The target is the flagellar assembly factor FliW from Austwickia chelonae: MTATAERTSATVHMPAGMVGFPESTEFSLVEIESGVYEMLSSQDDELGFVVITPEPYFPDYDPIIDKATAERLEITDPSDAVVLLVVNIGSEEEAPVANLLAPIIVNKATHTATQVVLGDQEWPLRATIPLG

The starting binder is a nanobody: QVQLVQSGGGLVQAGGSLRLSCAASVRISSLLDIGWYRQAPGKQRELVADIHFLGGTNYADSGKGRFTISRDNAKNTVYLQMNRLKPEDTAVYYCHAYLYSGGRKEAWGQGTQVTVSS

Computed backbone of the complex, before any changes:
């Protein structure tokens, strides 16, 4: 839990759900700190994901989003989109890792998002988040 | 089942110091966050301080500048150092964590009484 009982949140609509959770389509994006969020299902109070923006941690990350995805999200300009990476903090002996292979792409204006598996690109599934 | 076992606390005169400890049954690096809440008689439970999985710390205004949260990952333990204690700090202090383990879950410690006499 963050430092306050009240957390800033925004809604995110994911019509195709998350990989492995196709029926979970409505989320709240709750800020932990700048660029670090929980993405909490409004449909299942036990389902959530930790997500981060890539820029502070992976400045060279440059995913290529296909035309079908951009059309589905109504993204015509890269500045209309936000990228979020799912974090796994449950690693037993390792620093947290981020999934660069399957980013979540969010349209900033519509708050509609999709998770895209970048199968033809060589981004890692488990990238160590640099802490310093 | 994550267990949080607290130690420390007790009676101290105003101006004194105490250190609270909370040992987790899992590696604290696998928790989303871990920290401390307190509840005084007749008041709602309130956050005191927490530390996130990326190392960021948050402090409630009531203890800011007097309280320091820290963690020792090798010992699976988080500490709350409380300095310049005031009678208003008298409360039951609870260790708390959020985690993802078969879903989003939370765990609470058993509570420890801190009493600050004038």

The site centers on target strands carrying Ile32, Val36, Val50 and Val87, with Ile89 and Pro96 in adjoining loops. Acidic residues, including Glu33, Glu38 and Glu92, accompany this nonpolar surface, and all three binder CDR loops reach the site. Numbering is sequential along each chain, not by an antibody scheme. Every structure and effect described here comes from a computed model of the interface, not from measurement.

Each candidate is compared with the running best, initially the starting nanobody. Swaps are always in the binder.

What does Leu32→Arg/Asp33→Leu/Phe53→Leu/Leu54→Ile do? In CDR1, Leu32 touches target Ile32, Glu38 and Ile89, while Asp33 has no steady partner. In CDR2, Phe53 covers target Val50, Val87, Ile89 and Pro96, and Leu54 meets Val36, Tyr57, Ile129 and Leu131. The set is predicted to be severely damaging, leaving no reliable pose. Putting a charge among nonpolar residues and removing an aromatic ring are both plausible causes.

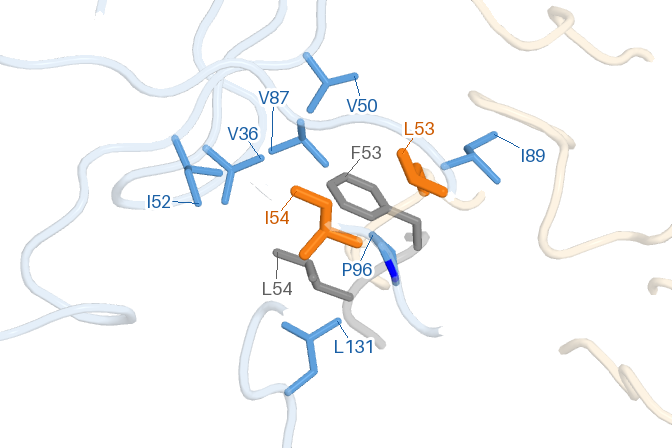
Leu54→Ile and Phe53→Leu near target Val36, Val50 and Ile89, with old side chains gray, new ones orange and target residues blue. Each close-up shows one of several predicted models, with close polar atoms joined by dashes; the discussion ignores those that don't recur across predictions.

How does Gly56→Ile/Arg104→Tyr fare? Gly56 in CDR2 grazes target Glu33. Arg104 in CDR3 forms a salt bridge with target Glu38, rests on Leu40 and hydrogen-bonds backbone to backbone with Glu46. The prediction is very damaging, and the binder's placement becomes uncertain. Tyrosine cannot supply the salt bridge, though bulk at position 56 may also matter.

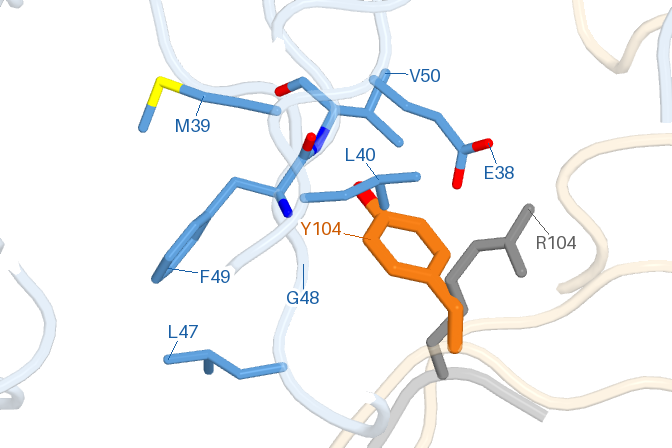
Arg104→Tyr laid onto the earlier pose, beside target Glu38 and Leu40.

What about Arg27→Lys/Asp33→Asn/Phe53→Trp/Arg104→Lys? Arg27 in CDR1 lies against target Glu92, Asp33 is unengaged, Phe53 covers the nonpolar patch and Arg104 pairs with target Glu38. Together these swaps are predicted to be badly damaging, with no dependable pose. Tryptophan may be too large, or lysine may not reproduce arginine's geometry.

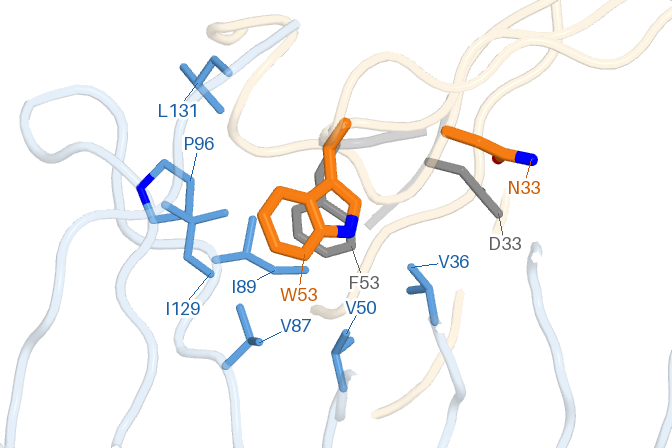
Phe53→Trp and Asp33→Asn, with target Val50, Val87, Ile89 and Pro96.

Where does His52→Leu/Phe53→Val lead? His52 in CDR2 leans on target Ile32, next to Phe53 on its patch. Heavy damage is predicted, and no convincing complex forms. Valine probably cannot span the surface the ring covers, but the two swaps cannot be separated.

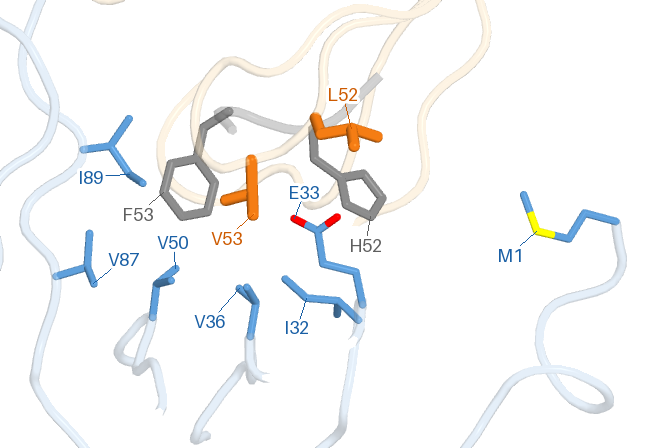
Phe53→Val and His52→Leu near target Ile32, Glu33 and Val50.

What follows from Tyr98→Ile? This CDR3 tyrosine only brushes target Met1. The swap is predicted to be advantageous, and the candidate becomes the running best. Isoleucine just grazes target Glu38, so contacts do not explain the gain. A β-branched side chain may better support the base of the loop.

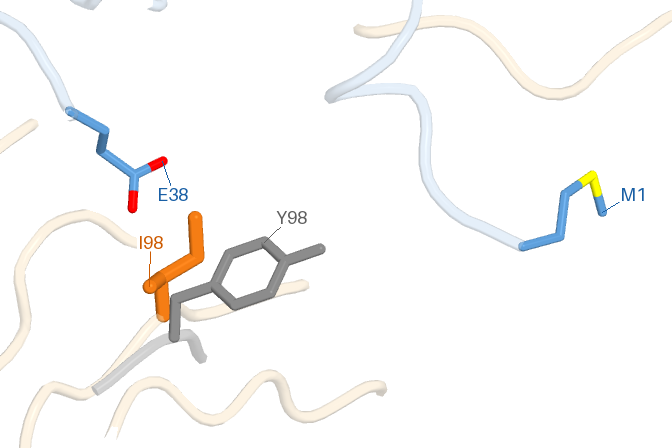
Tyr98→Ile with target Met1 and Glu38.

How does Phe53→Ile compare? The ring spans target Val50, Val87, Ile89 and Pro96. This swap is predicted to be damaging. Isoleucine keeps Ile89 and Pro96 but loses the valines. The pose shifts, bringing binder Leu54 onto target Pro96 and binder Tyr100 onto target Ile89, while binder Asn58 loses a hydrogen bond to the backbone of target Ile32. Hydrophobicity alone seems insufficient here without the ring's shape and reach.

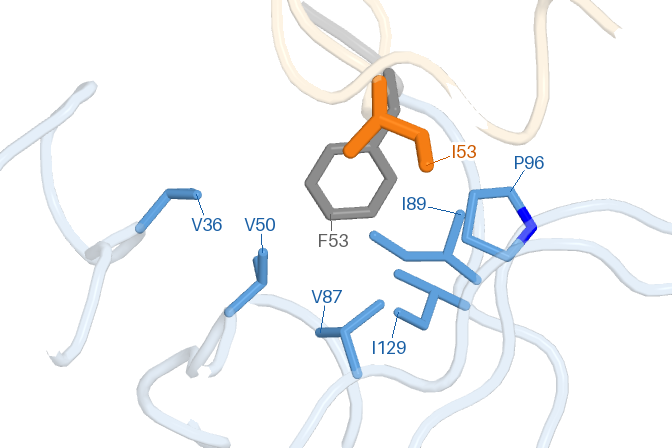
Phe53→Ile among target Val50, Val87, Ile89 and Pro96.

What happens with Ser30→Arg/Leu32→Ile/Tyr100→Gly/Glu106→Asp? Ser30 in CDR1 skims target residues 89 to 91, and Leu32 touches target Ile32, Glu38, Val50 and Ile89. In CDR3, Tyr100 hydrogen-bonds to target Glu38 and lies over Gly48, Phe49 and Val50, while Glu106 has no lasting contact. The combination is predicted to be highly damaging, and the pose is unresolved. Removing the tyrosine side chain is the likeliest cause, though it is not isolated.

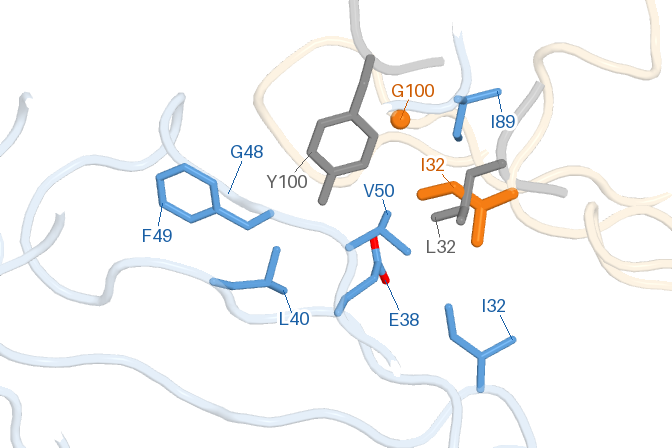
Leu32→Ile and Tyr100→Gly near target Glu38, Phe49 and Val50.

What does Leu32→Val change? The leucine sits among target Ile32, Glu38, Val50 and Ile89. Valine is predicted to be tolerated, with essentially no change, so the running best keeps leucine. Valine retains Val50 and Ile89, and binder Phe53, Ile98 and Arg104 gain contacts with target Val36, Glu38 and Glu46, respectively. These may offset the shorter reach.

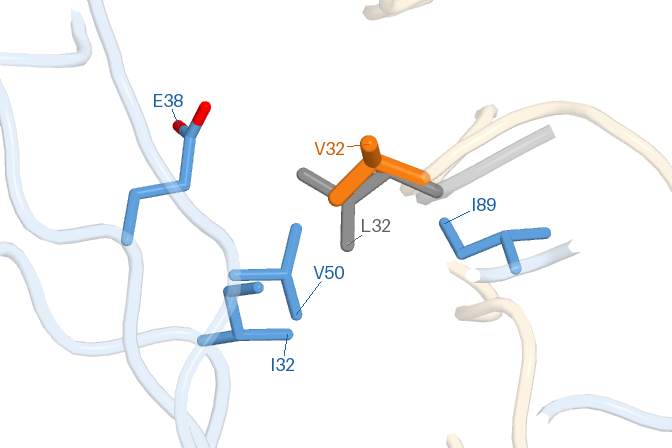
Leu32→Val with target Ile32, Glu38, Val50 and Ile89.

And Leu32→Gly, among the same target neighbors? The predicted effect is severely damaging, with no trustworthy placement. Since valine suffices, the position appears to need some nonpolar bulk against target Val50 and Ile89. Glycine may also loosen the loop.

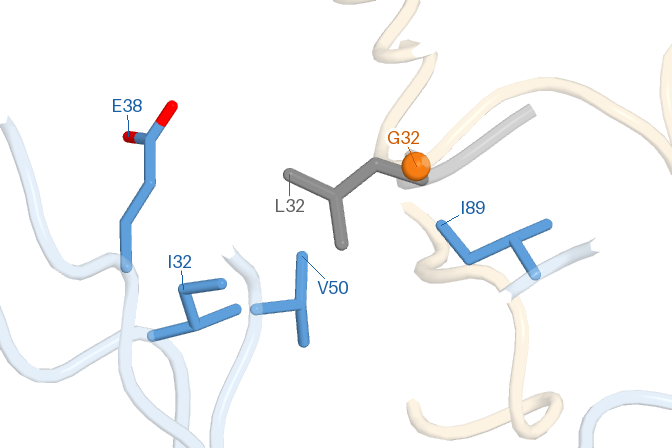
Leu32→Gly with target Ile32, Glu38, Val50 and Ile89.

What comes of Asp33→Asn/His52→Asn? Asp33 lightly touches target Arg7, while His52 now both rests on target Ile32 and hydrogen-bonds to Glu33. The pair is predicted to be advantageous and enters the running best. Asn52 preserves those interactions, and Asn33 has no steady partner. Binder Phe53 and Leu54 gain target Val36, but the binder's Arg27, Asp50 and Leu54 lose target Glu92, Arg7 and Tyr57, respectively. Removing a negative charge near an acidic surface may help, although neither swap can be credited alone.

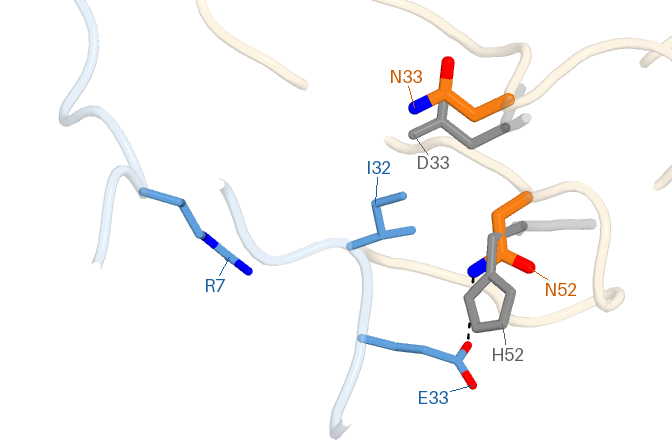
His52→Asn and Asp33→Asn with target Arg7, Ile32 and Glu33.

How does Leu32→Thr/Ile98→Leu turn out? Leu32 has the same neighbors as before, and Ile98 grazes target Glu38. This candidate is predicted to be damaging. Thr32 retains only target Ile89, even as Leu98 settles against Glu38 and binder Leu54 regains target Tyr57. Threonine resembles valine in shape, so its hydroxyl may suit the nonpolar surface poorly. Losing the β-branch at 98 could also contribute.

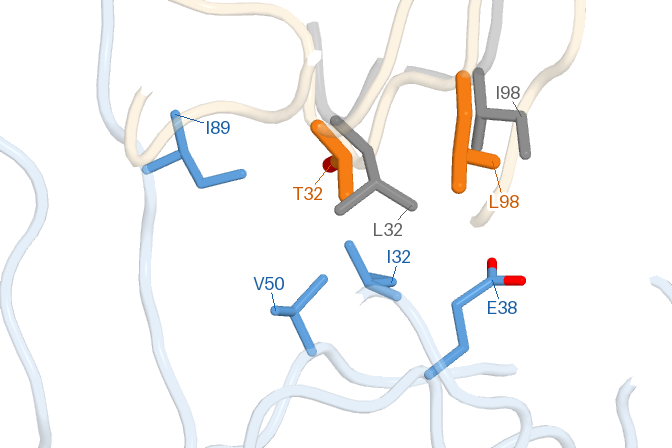
Leu32→Thr and Ile98→Leu near target Glu38, Val50 and Ile89.

What is the effect of Leu31→Ser/Leu32→Phe/Tyr100→Phe/Arg104→Gln? Leu31 in CDR1 brushes target Ile89, Leu32 lies on Val50 and Ile89, and Tyr100 and Arg104 both bond to target Glu38. The swaps are predicted to be very damaging, and no firm pose emerges. Glu38 loses both the hydroxyl and the positive charge that engage it, and a ring at 32 may crowd the interface.

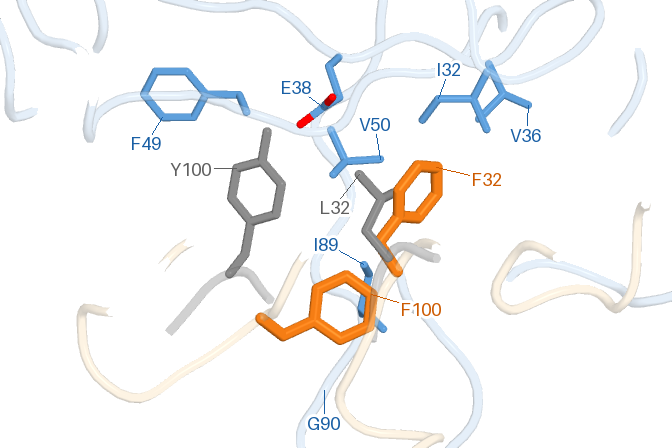
Tyr100→Phe and Leu32→Phe laid onto the earlier pose, near target Glu38, Val50 and Ile89.

What about Asn33→Leu/Ile98→Val/Leu99→Asp/Ser101→Ala? Ile98 skims target Glu38, while Asn33 and the CDR3 residues Leu99 and Ser101 make no steady contact. The prediction is advantageous, and all four swaps pass into the running best. Leu33 now rests on target Ile32, Val98 still skims Glu38, and positions 99 and 101 remain free. The binder recovers its contacts with target Glu92, Arg7 and Tyr57 while giving up Val36. The new nonpolar contact is a plausible contributor, but effects on CDR3 shape cannot be excluded.

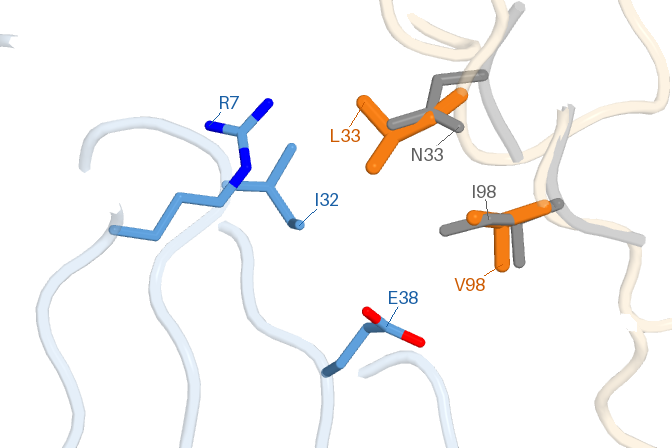
Asn33→Leu and Ile98→Val with target Arg7, Ile32 and Glu38.

What does Asp50→Glu do? This CDR2 aspartate forms a salt bridge with target Arg7. The swap is predicted to be tolerated, without a gain, and is not carried forward. Glutamate keeps the bridge, though binder Leu33 loses target Ile32. The pairing apparently accepts either chain length.

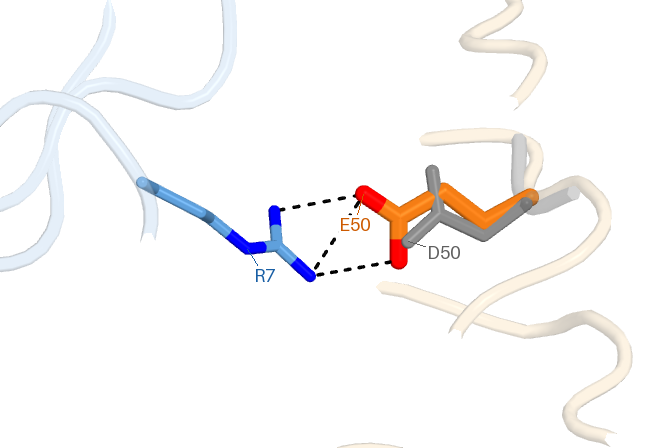
Asp50→Glu beside target Arg7.

How does Ser30→Arg fare alone? The serine now rests against target Ser91. A neutral, tolerated change is predicted, and the running best stays. Arginine only brushes target Ile89, Gly90 and Ser91, while binder Leu33 picks up target Arg7. This edge position seems to offer room but no partner for the charge.

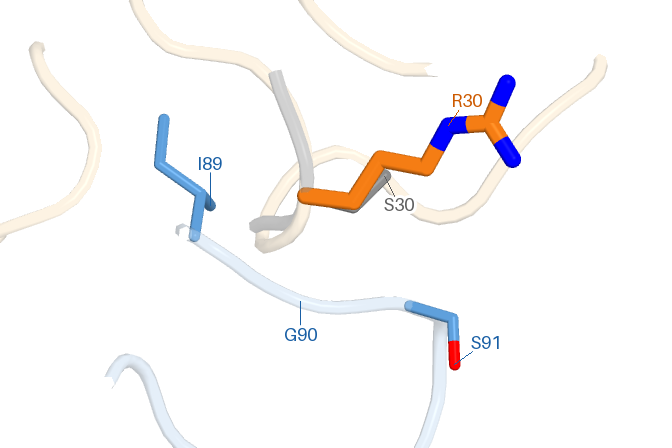
Ser30→Arg beside target Ile89, Gly90 and Ser91.

What results from Leu32→Ile/Asn52→Asp/Phe53→Pro/Arg104→Tyr? Leu32 and Phe53 share target Val50 and Ile89, Asn52 hydrogen-bonds to target Glu33, and Arg104 pairs with Glu38. The set is predicted to be severely damaging, and the binder has no settled position. Aspartate would face a like charge, proline removes the aromatic ring and tyrosine forfeits the salt bridge. Any of these could be responsible.

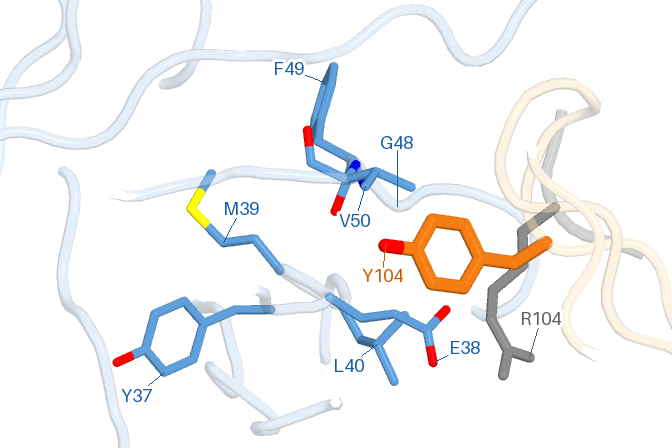
Arg104→Tyr laid onto the earlier pose, near target Glu38, Leu40 and Phe49.

The best design overall carries Asp33→Leu/His52→Asn/Tyr98→Val/Leu99→Asp/Ser101→Ala. It is predicted to be far better than the start, with a confidently modelled interface.

Its sequence is: QVQLVQSGGGLVQAGGSLRLSCAASVRISSLLLIGWYRQAPGKQRELVADINFLGGTNYADSGKGRFTISRDNAKNTVYLQMNRLKPEDTAVYYCHAVDYAGGRKEAWGQGTQVTVSS

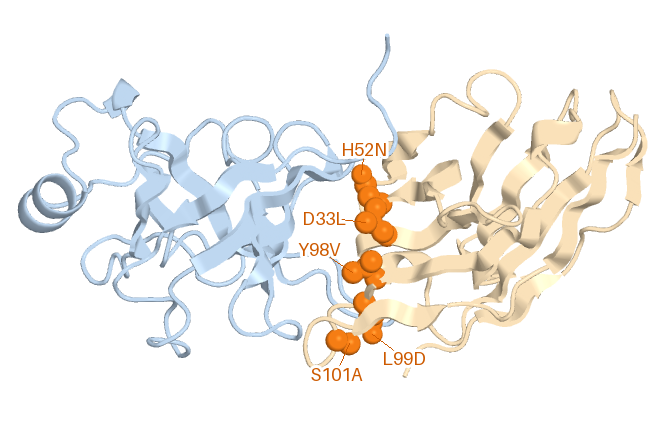
The whole final complex, with the target pale blue, the binder pale orange and side chains that differ from the start as orange spheres.

Against FliW, the predictions favor a nonpolar center: binder Phe53 across target Val50, Val87, Ile89 and Pro96, with leucine or valine at binder position 32 beside it. They also favor keeping binder Tyr100 and Arg104 on target Glu38, although these are changed only alongside other swaps.

Around that center, the favored binder has a neutral hydrogen-bonding residue at 52 for target Glu33, an acid at 50 for target Arg7, and Arg27 facing target Glu92. Its Leu33 and Leu54 meet target Ile32 and Tyr57, and position 98 holds a compact β-branched residue. The predictions argue against replacing the ring at 53, placing glycine or probably a polar residue at 32, and combining swaps that strip target Glu38 of its partners.